Q: The target is a DUF3343 domain-containing protein from Proteinivorax.

Target sequence: MKKKLLITFPTTYDSIKAEEVLKQHDVSLRVRPVPREISSDCGLAIQCELDIEEQALRFLKENEVEVEGIHYI

Starting minibinder: NPPLVLNIGGLTLRSRRDAERGGKEMAHRLRDRVSPEIQAQIERLYQIAWELAEDGESDEDVAALADATLADLIAQ

Modelled complex:
Amino acid sequence: MKKKLLITFPTTYDSIKAEEVLKQHDVSLRVRPVPREISSDCGLAIQCELDIEEQALRFLKENEVEVEGIHYI
Amino acid sequence: NPPLVLNIGGLTLRSRRDAERGGKEMAHRLRDRVSPEIQAQIERLYQIAWELAEDGESDEDVAALADATLADLIAQ
């Protein structure tokens, strides 16, 4: 079974900015609601392939997008 | 299968084009209250909400999530 990467963010601003940044770098992604087992608060998360983790996090850091959590689902 | 309809921020969306137009309308209504960057995020929020519903997320849950997100963006 192949796990996916799920990235969560401290604010909705960061989550939408992250989607823009990653799309601009041609990262294949899916925006989805943060699963309830991860957080009871409403929010947006980014799901992508696990093998892109290092590049995705680098792109976000380079564009000053703050990340709250990294989950493997 | 009933057609997809979303209500976000008091705007009714019946298509992807409506989501694009609704996001621009909401950003315009709020232009004196939020920065241009937040206005762009509001525009994108409406498109994201439509995409979530198209992808099979519950229409009611998507609308609730989108309304909460809109409120958070306005409070930024």
């Amino acid at each position: 079974m192949k796990k996916k990467l799920l990235i969560t963010f401290p604010t909705t601003y960061d989550s939408i900015k992250a989607e823009e940044v990653l799309k601009q770098h041609d990262v294949s992604l899916r925006v989805r609601p943060v699963p309830r087992e991860i957080s009871s608060d409403c929010g947006l998360a980014i799901q992508c392939e696990l093998d892109i983790e290092e590049q995705a996090l680098r792109f976000l850091k380079e564009n000053e997008v703050e990340v709250e959590g990294i989950h493997y689902i | 299968n009933p057609p997809l309809v979303l209500n976000i921020g008091g705007l009714t969306l019946r298509s992807r084009r409506d989501a694009e137009r609704g996001g621009k309308e909401m950003a315009h209504r709020l232009r004196d209250r939020v920065s241009p960057e937040i206005q762009a995020q509001i525009e994108r929020l409406y498109q994201i909400a439509w995409e979530l519903a198209e992808d099979g997320e519950s229409d009611e849950d998507v609308a609730a999530l989108a309304d909460a997100t809109l409120a958070d963006l306005i409070a930024q």

A: Every structure and binding effect discussed here is a computational prediction, not a measurement.

Q: Following R44W, how does predicted binding compare with the starting design, our first template?

A: It is far worse. The binder's Arg44, in helix 2, rests against target Ile16 and forms a salt bridge with Glu19, despite nearby Lys23. With tryptophan, the binder cannot be placed reliably, perhaps because a bulky, neutral ring cannot replace that charge pair.

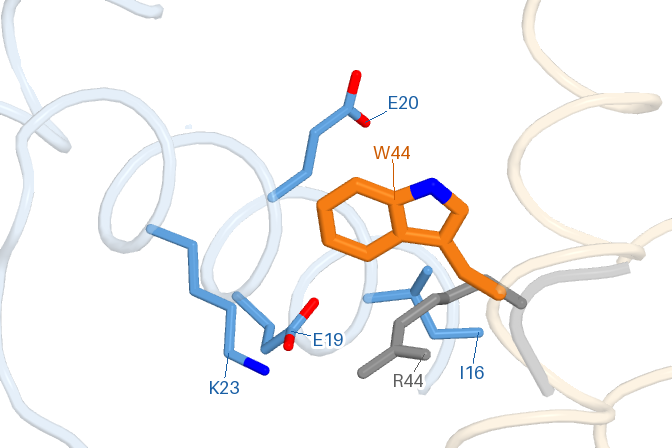
R44W is shown with the old side chain gray, the new one orange, and target Ile16, Glu19, Glu20 and Lys23 blue. Dashes in these pictures mark polar contacts in a single prediction; some don't hold up in repeat predictions, and the text doesn't count them.

Q: True or false: E37L/Q41I/L52V would favor binding.

A: False; predicted binding falls sharply. The binder loses Glu37's salt bridge to target Lys17 and the hydrogen bonds from its Glu37 and Gln41 to target Tyr13. Its Val52 still meets target Pro33. The lost polar contacts may explain the drop, but no edit is isolated.

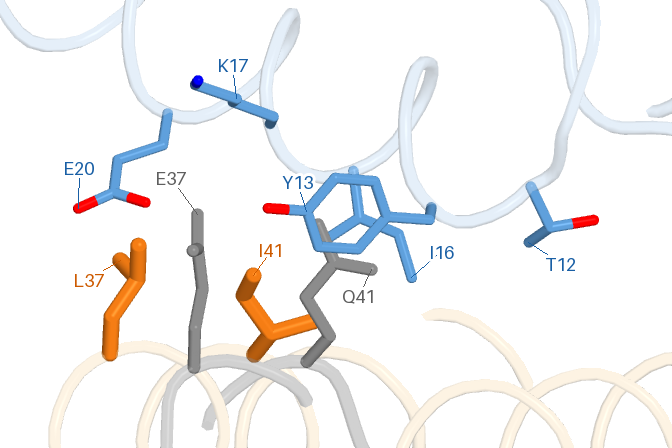
Q41I and E37L are shown with target Tyr13, Ile16 and Lys17.

Q: Is binding gained or reduced with Q41L alone?

A: Greatly reduced, in the prediction. Leucine keeps glutamine's packing against target Tyr13 and Ile16 but cannot hydrogen-bond to the Tyr13 backbone. New contacts elsewhere apparently fail to compensate.

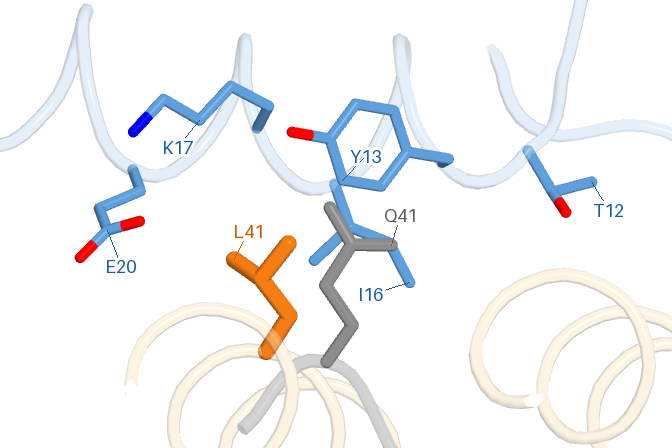
Q41L appears beside target Tyr13 and Ile16.

Q: Does E37V/L45A/E57D make this a better binder?

A: No, a far worse one is predicted. These edits shorten the binder side chains that meet target Tyr13 and Lys17, graze Ile16, and lie against Pro33, respectively. No dependable bound arrangement emerges, so their separate effects are unclear.

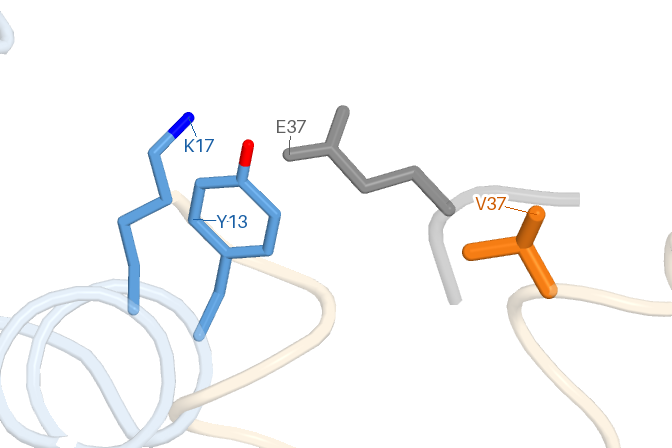
The variant carrying E37V is laid onto the template's pose, beside target Tyr13 and Lys17.

Q: Weaker or stronger: the binder with I38F/R44N/D72R?

A: Much weaker as modelled, with no trustworthy complex. In the template, Ile38 sits against target Tyr13 and Asp72 skims target Thr12. Both become larger, while asparagine at binder position 44 cannot form the salt bridge to target Glu19. Any of these could contribute.

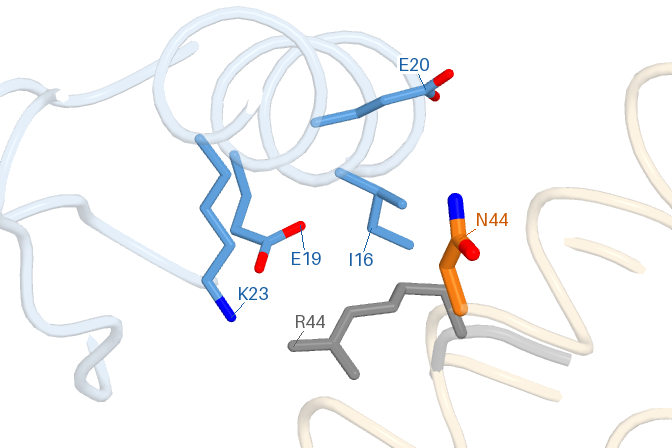
R44N is drawn with target Ile16, Glu19 and Lys23.

Q: Following D72E/L73I/Q76A, how does the variant compare with the template?

A: It is predicted to bind far worse. In binder helix 3, the longer Glu72 gains hydrogen bonds to target Thr12, but Ile73 gives up leucine's packing against target Tyr13. The binder's Ala76 makes no lasting contact, and its Asp55 loses a salt bridge to target Arg30. The losses seem to outweigh the new bonds.

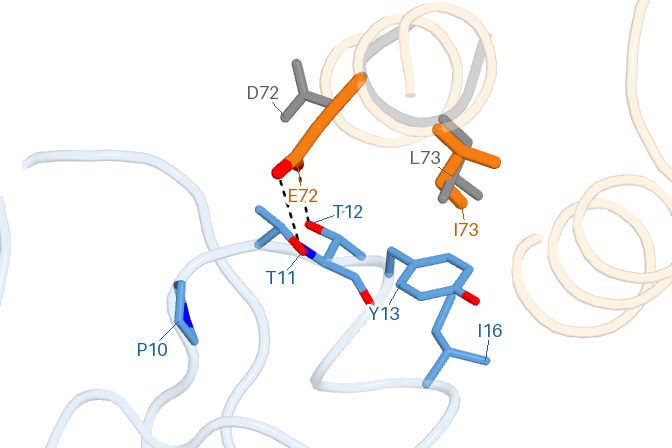
D72E and L73I are shown with target Thr11, Thr12 and Tyr13.

Q: True or false: L52D/E57T/L65Y would favor binding.

A: False; it is expected to disfavor binding heavily, and the binder's placement becomes uncertain. All three original residues touch target Pro33, and binder Leu65 also covers target Cys42, Gly43 and Leu44. A new charge and a larger ring may both suit this mostly nonpolar patch poorly.

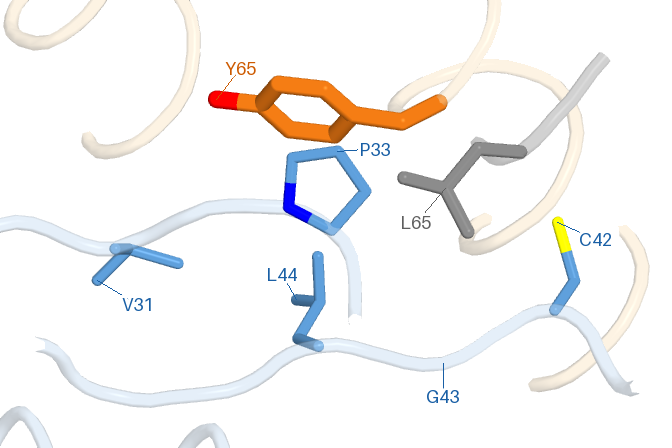
L65Y appears with target Pro33, Cys42, Gly43 and Leu44.

Q: Is binding gained or reduced with D72T?

A: Predicted binding is reduced. Aspartate and threonine both only brush target Thr12, so the contacts do not explain the decline.

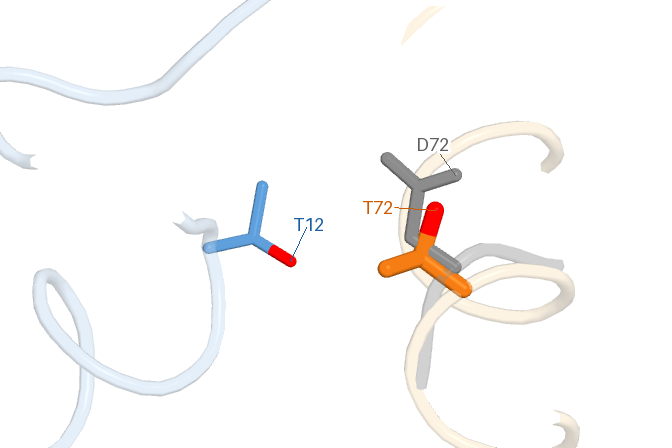
D72T is shown beside target Thr12.

Q: Does P36R make this a better binder?

A: No, it is predicted to be about the same. Neither residue at this helix 2 position holds a contact with the target, which may explain the tolerance. The starting design remains the template.

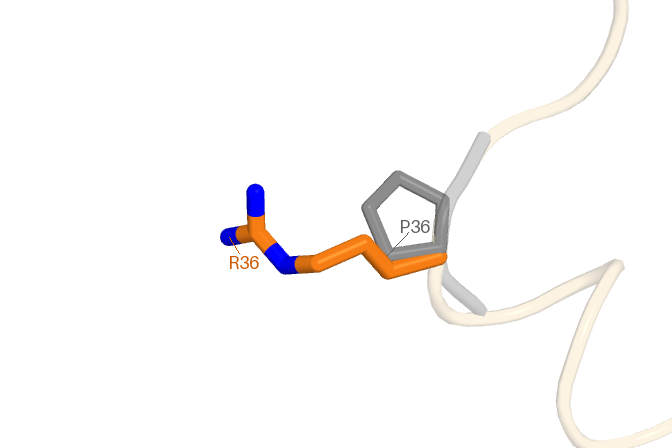
P36R is shown with no target residue near enough to draw.

Q: Weaker or stronger: the binder with E37L/R44K/D72N?

A: Far weaker, by prediction. Binder Lys44 preserves the contacts with target Ile16 and Glu19, and binder Asn72 remains marginal. Leucine at 37, however, forfeits the hydrogen bond to target Tyr13 and the salt bridge to Lys17. That is a plausible cause, though other contacts shift too.

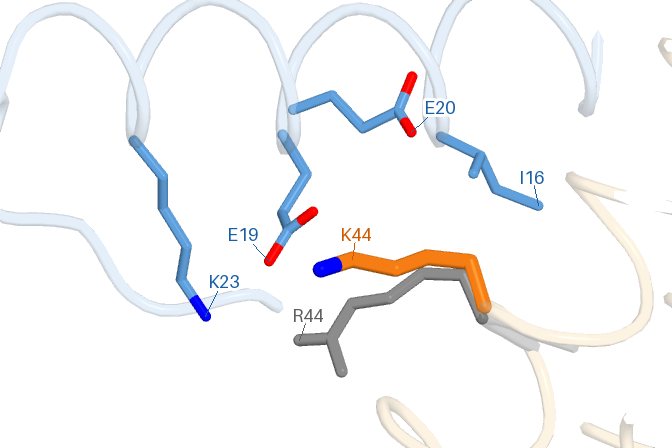
R44K is drawn with target Ile16, Glu19 and Lys23.

Q: Following E37L/Q41R/I48L, how does binding compare with the template's?

A: It is computed to be much worse. Binder Arg41 hydrogen-bonds to target Tyr13 and pairs with Glu20, while binder Leu48 meets target Val31. Yet the binder's Glu37 contacts vanish, its Arg44 leaves target Ile16, and its Leu65 leaves target Pro33. The new contacts appear to be a poor trade.

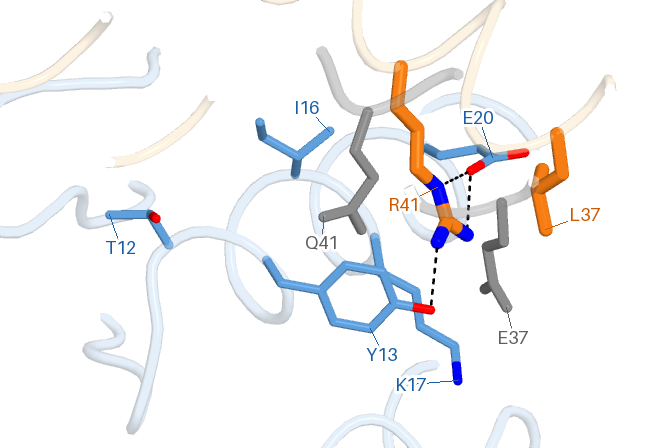
Q41R and E37L appear with target Tyr13, Lys17 and Glu20.

Q: True or false: E37R/L65A/L73I would favor binding.

A: False; predicted binding drops steeply, with no reliable complex. Arginine at 37 would bring positive charge toward target Lys17, and alanine at 65 would remove most of the side chain covering target Pro33 and Leu44. Isoleucine at 73 may also loosen packing against target Tyr13.

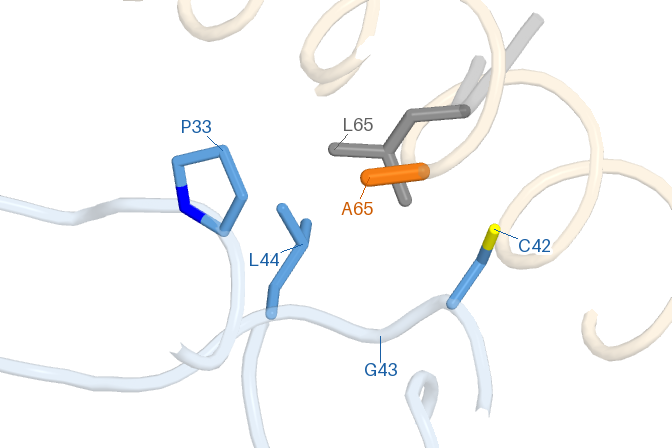
L65A is shown with target Pro33, Cys42, Gly43 and Leu44.

Q: Is binding gained or reduced with E57Y?

A: Gained, according to the prediction. Glu57, in a binder loop, leans only on target Pro33, whereas tyrosine also reaches Arg32. An aromatic ring probably offers a better surface for proline and for arginine's long side chain. This variant becomes the template.

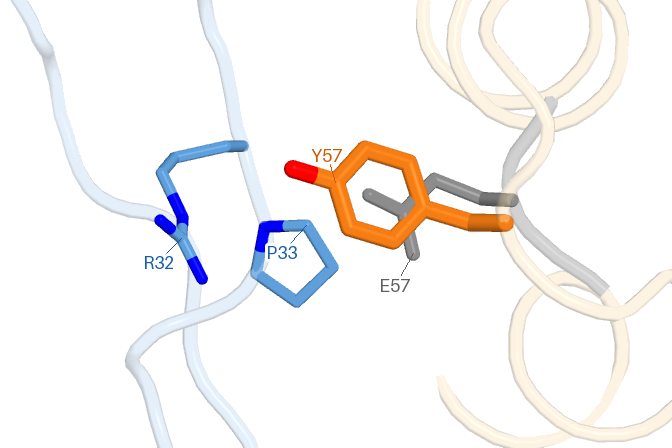
E57Y appears beside target Arg32 and Pro33.

Q: Does Q41R/R44N/Y57F make that template a better binder?

A: No, it is expected to be far worse. Binder Phe57 keeps tyrosine's contacts, and binder Arg41 pairs with target Glu20. But asparagine at 44 leaves target Ile16 and offers Glu19 only a hydrogen bond, while the binder's Glu37 and Ile38 lose target Tyr13. The damage likely lies along helix 2.

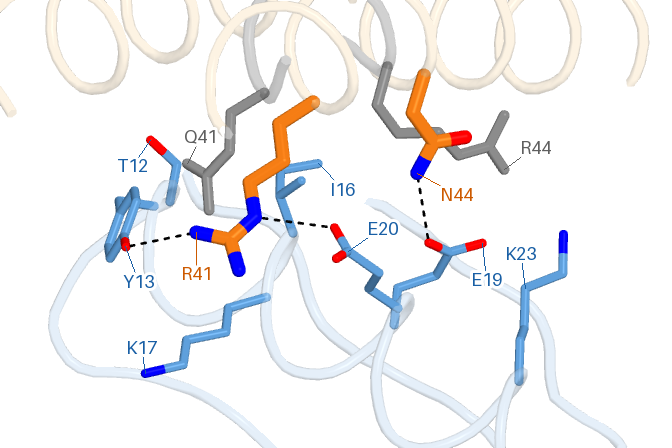
Q41R and R44N are drawn with target Tyr13, Ile16, Glu19 and Glu20.

Q: Weaker or stronger: the binder with L4R/D61E/T69N?

A: Stronger, as modelled. In binder helix 3, Thr69 simply rests against target Thr12. Asparagine's amide adds hydrogen bonds to target Thr12 and the Cys42 backbone, and the residue touches target Leu44. Nearby, binder Ala68 gains contact with target Cys42, and binder Asp72 bonds to the Thr12 backbone. The binder's Arg4 has no stable target contact and its Glu61 only grazes target Pro33, so the visible gains cluster around position 69, though no edit is tested alone. All three join the template.

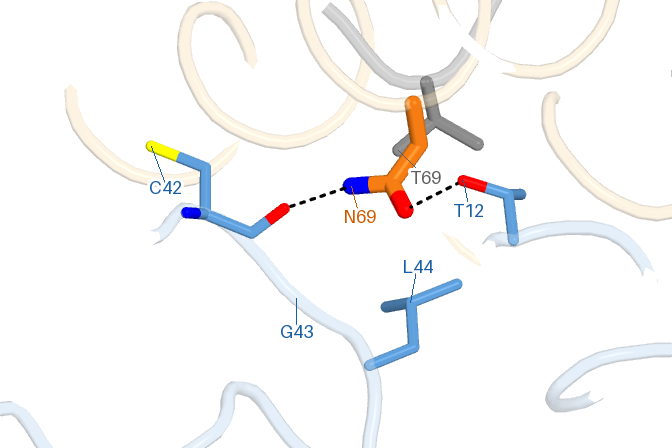
T69N is shown with target Thr12, Cys42, Gly43 and Leu44.

Q: Following Q41F, how does the variant compare with this template?

A: It is predicted to bind comparably. Phenylalanine loses the hydrogen bond to target Tyr13's backbone but spreads across Tyr13, Ile16 and Lys17. Broader packing may compensate where leucine's did not, although the templates differ. The template keeps Gln41.

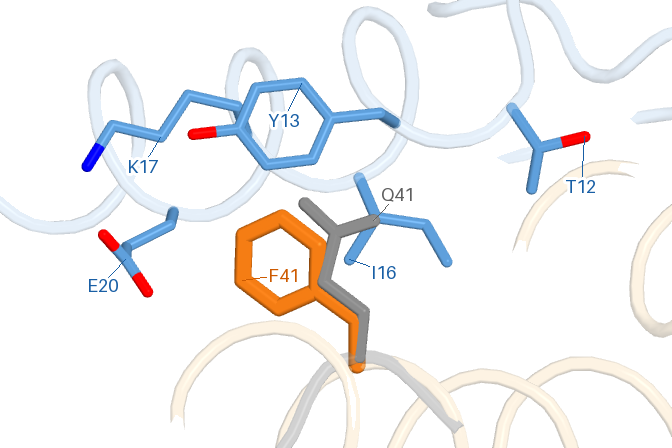
Q41F appears with target Tyr13, Ile16 and Lys17.

Q: Which design is best overall?

A: The one carrying L4R/E57Y/D61E/T69N. It is predicted to bind far better than the start, with a confidently modelled interface.

Final sequence: NPPRVLNIGGLTLRSRRDAERGGKEMAHRLRDRVSPEIQAQIERLYQIAWELAEDGYSDEEVAALADANLADLIAQ

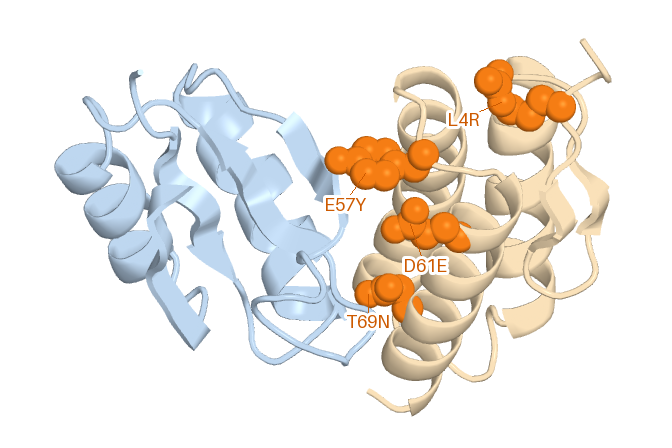
The final complex shows the target pale blue, the binder pale orange, and side chains that differ from the start as orange spheres.

Q: What does this target want from a binder?

A: Along binder helix 2, the predictions favor matched charges, with Glu37 facing target Lys17 and Arg44 facing target Glu19. Between them, the binder's Ile38 and Gln41 cover target Tyr13, and phenylalanine is tolerated at 41.

Around target Pro33, they favor leucines at binder positions 52 and 65 and tyrosine at 57, with binder Asp55 pairing with target Arg30. Around target Thr12, they favor the binder's hydrogen-bonding Asn69 and Asp72, backed by its nonpolar Leu73.

Single edits argue against tryptophan at 44, leucine at 41 and threonine at 72. Replacing binder Glu37, Leu52, Leu65 or Leu73 also looks risky, though that evidence comes only from combined edits.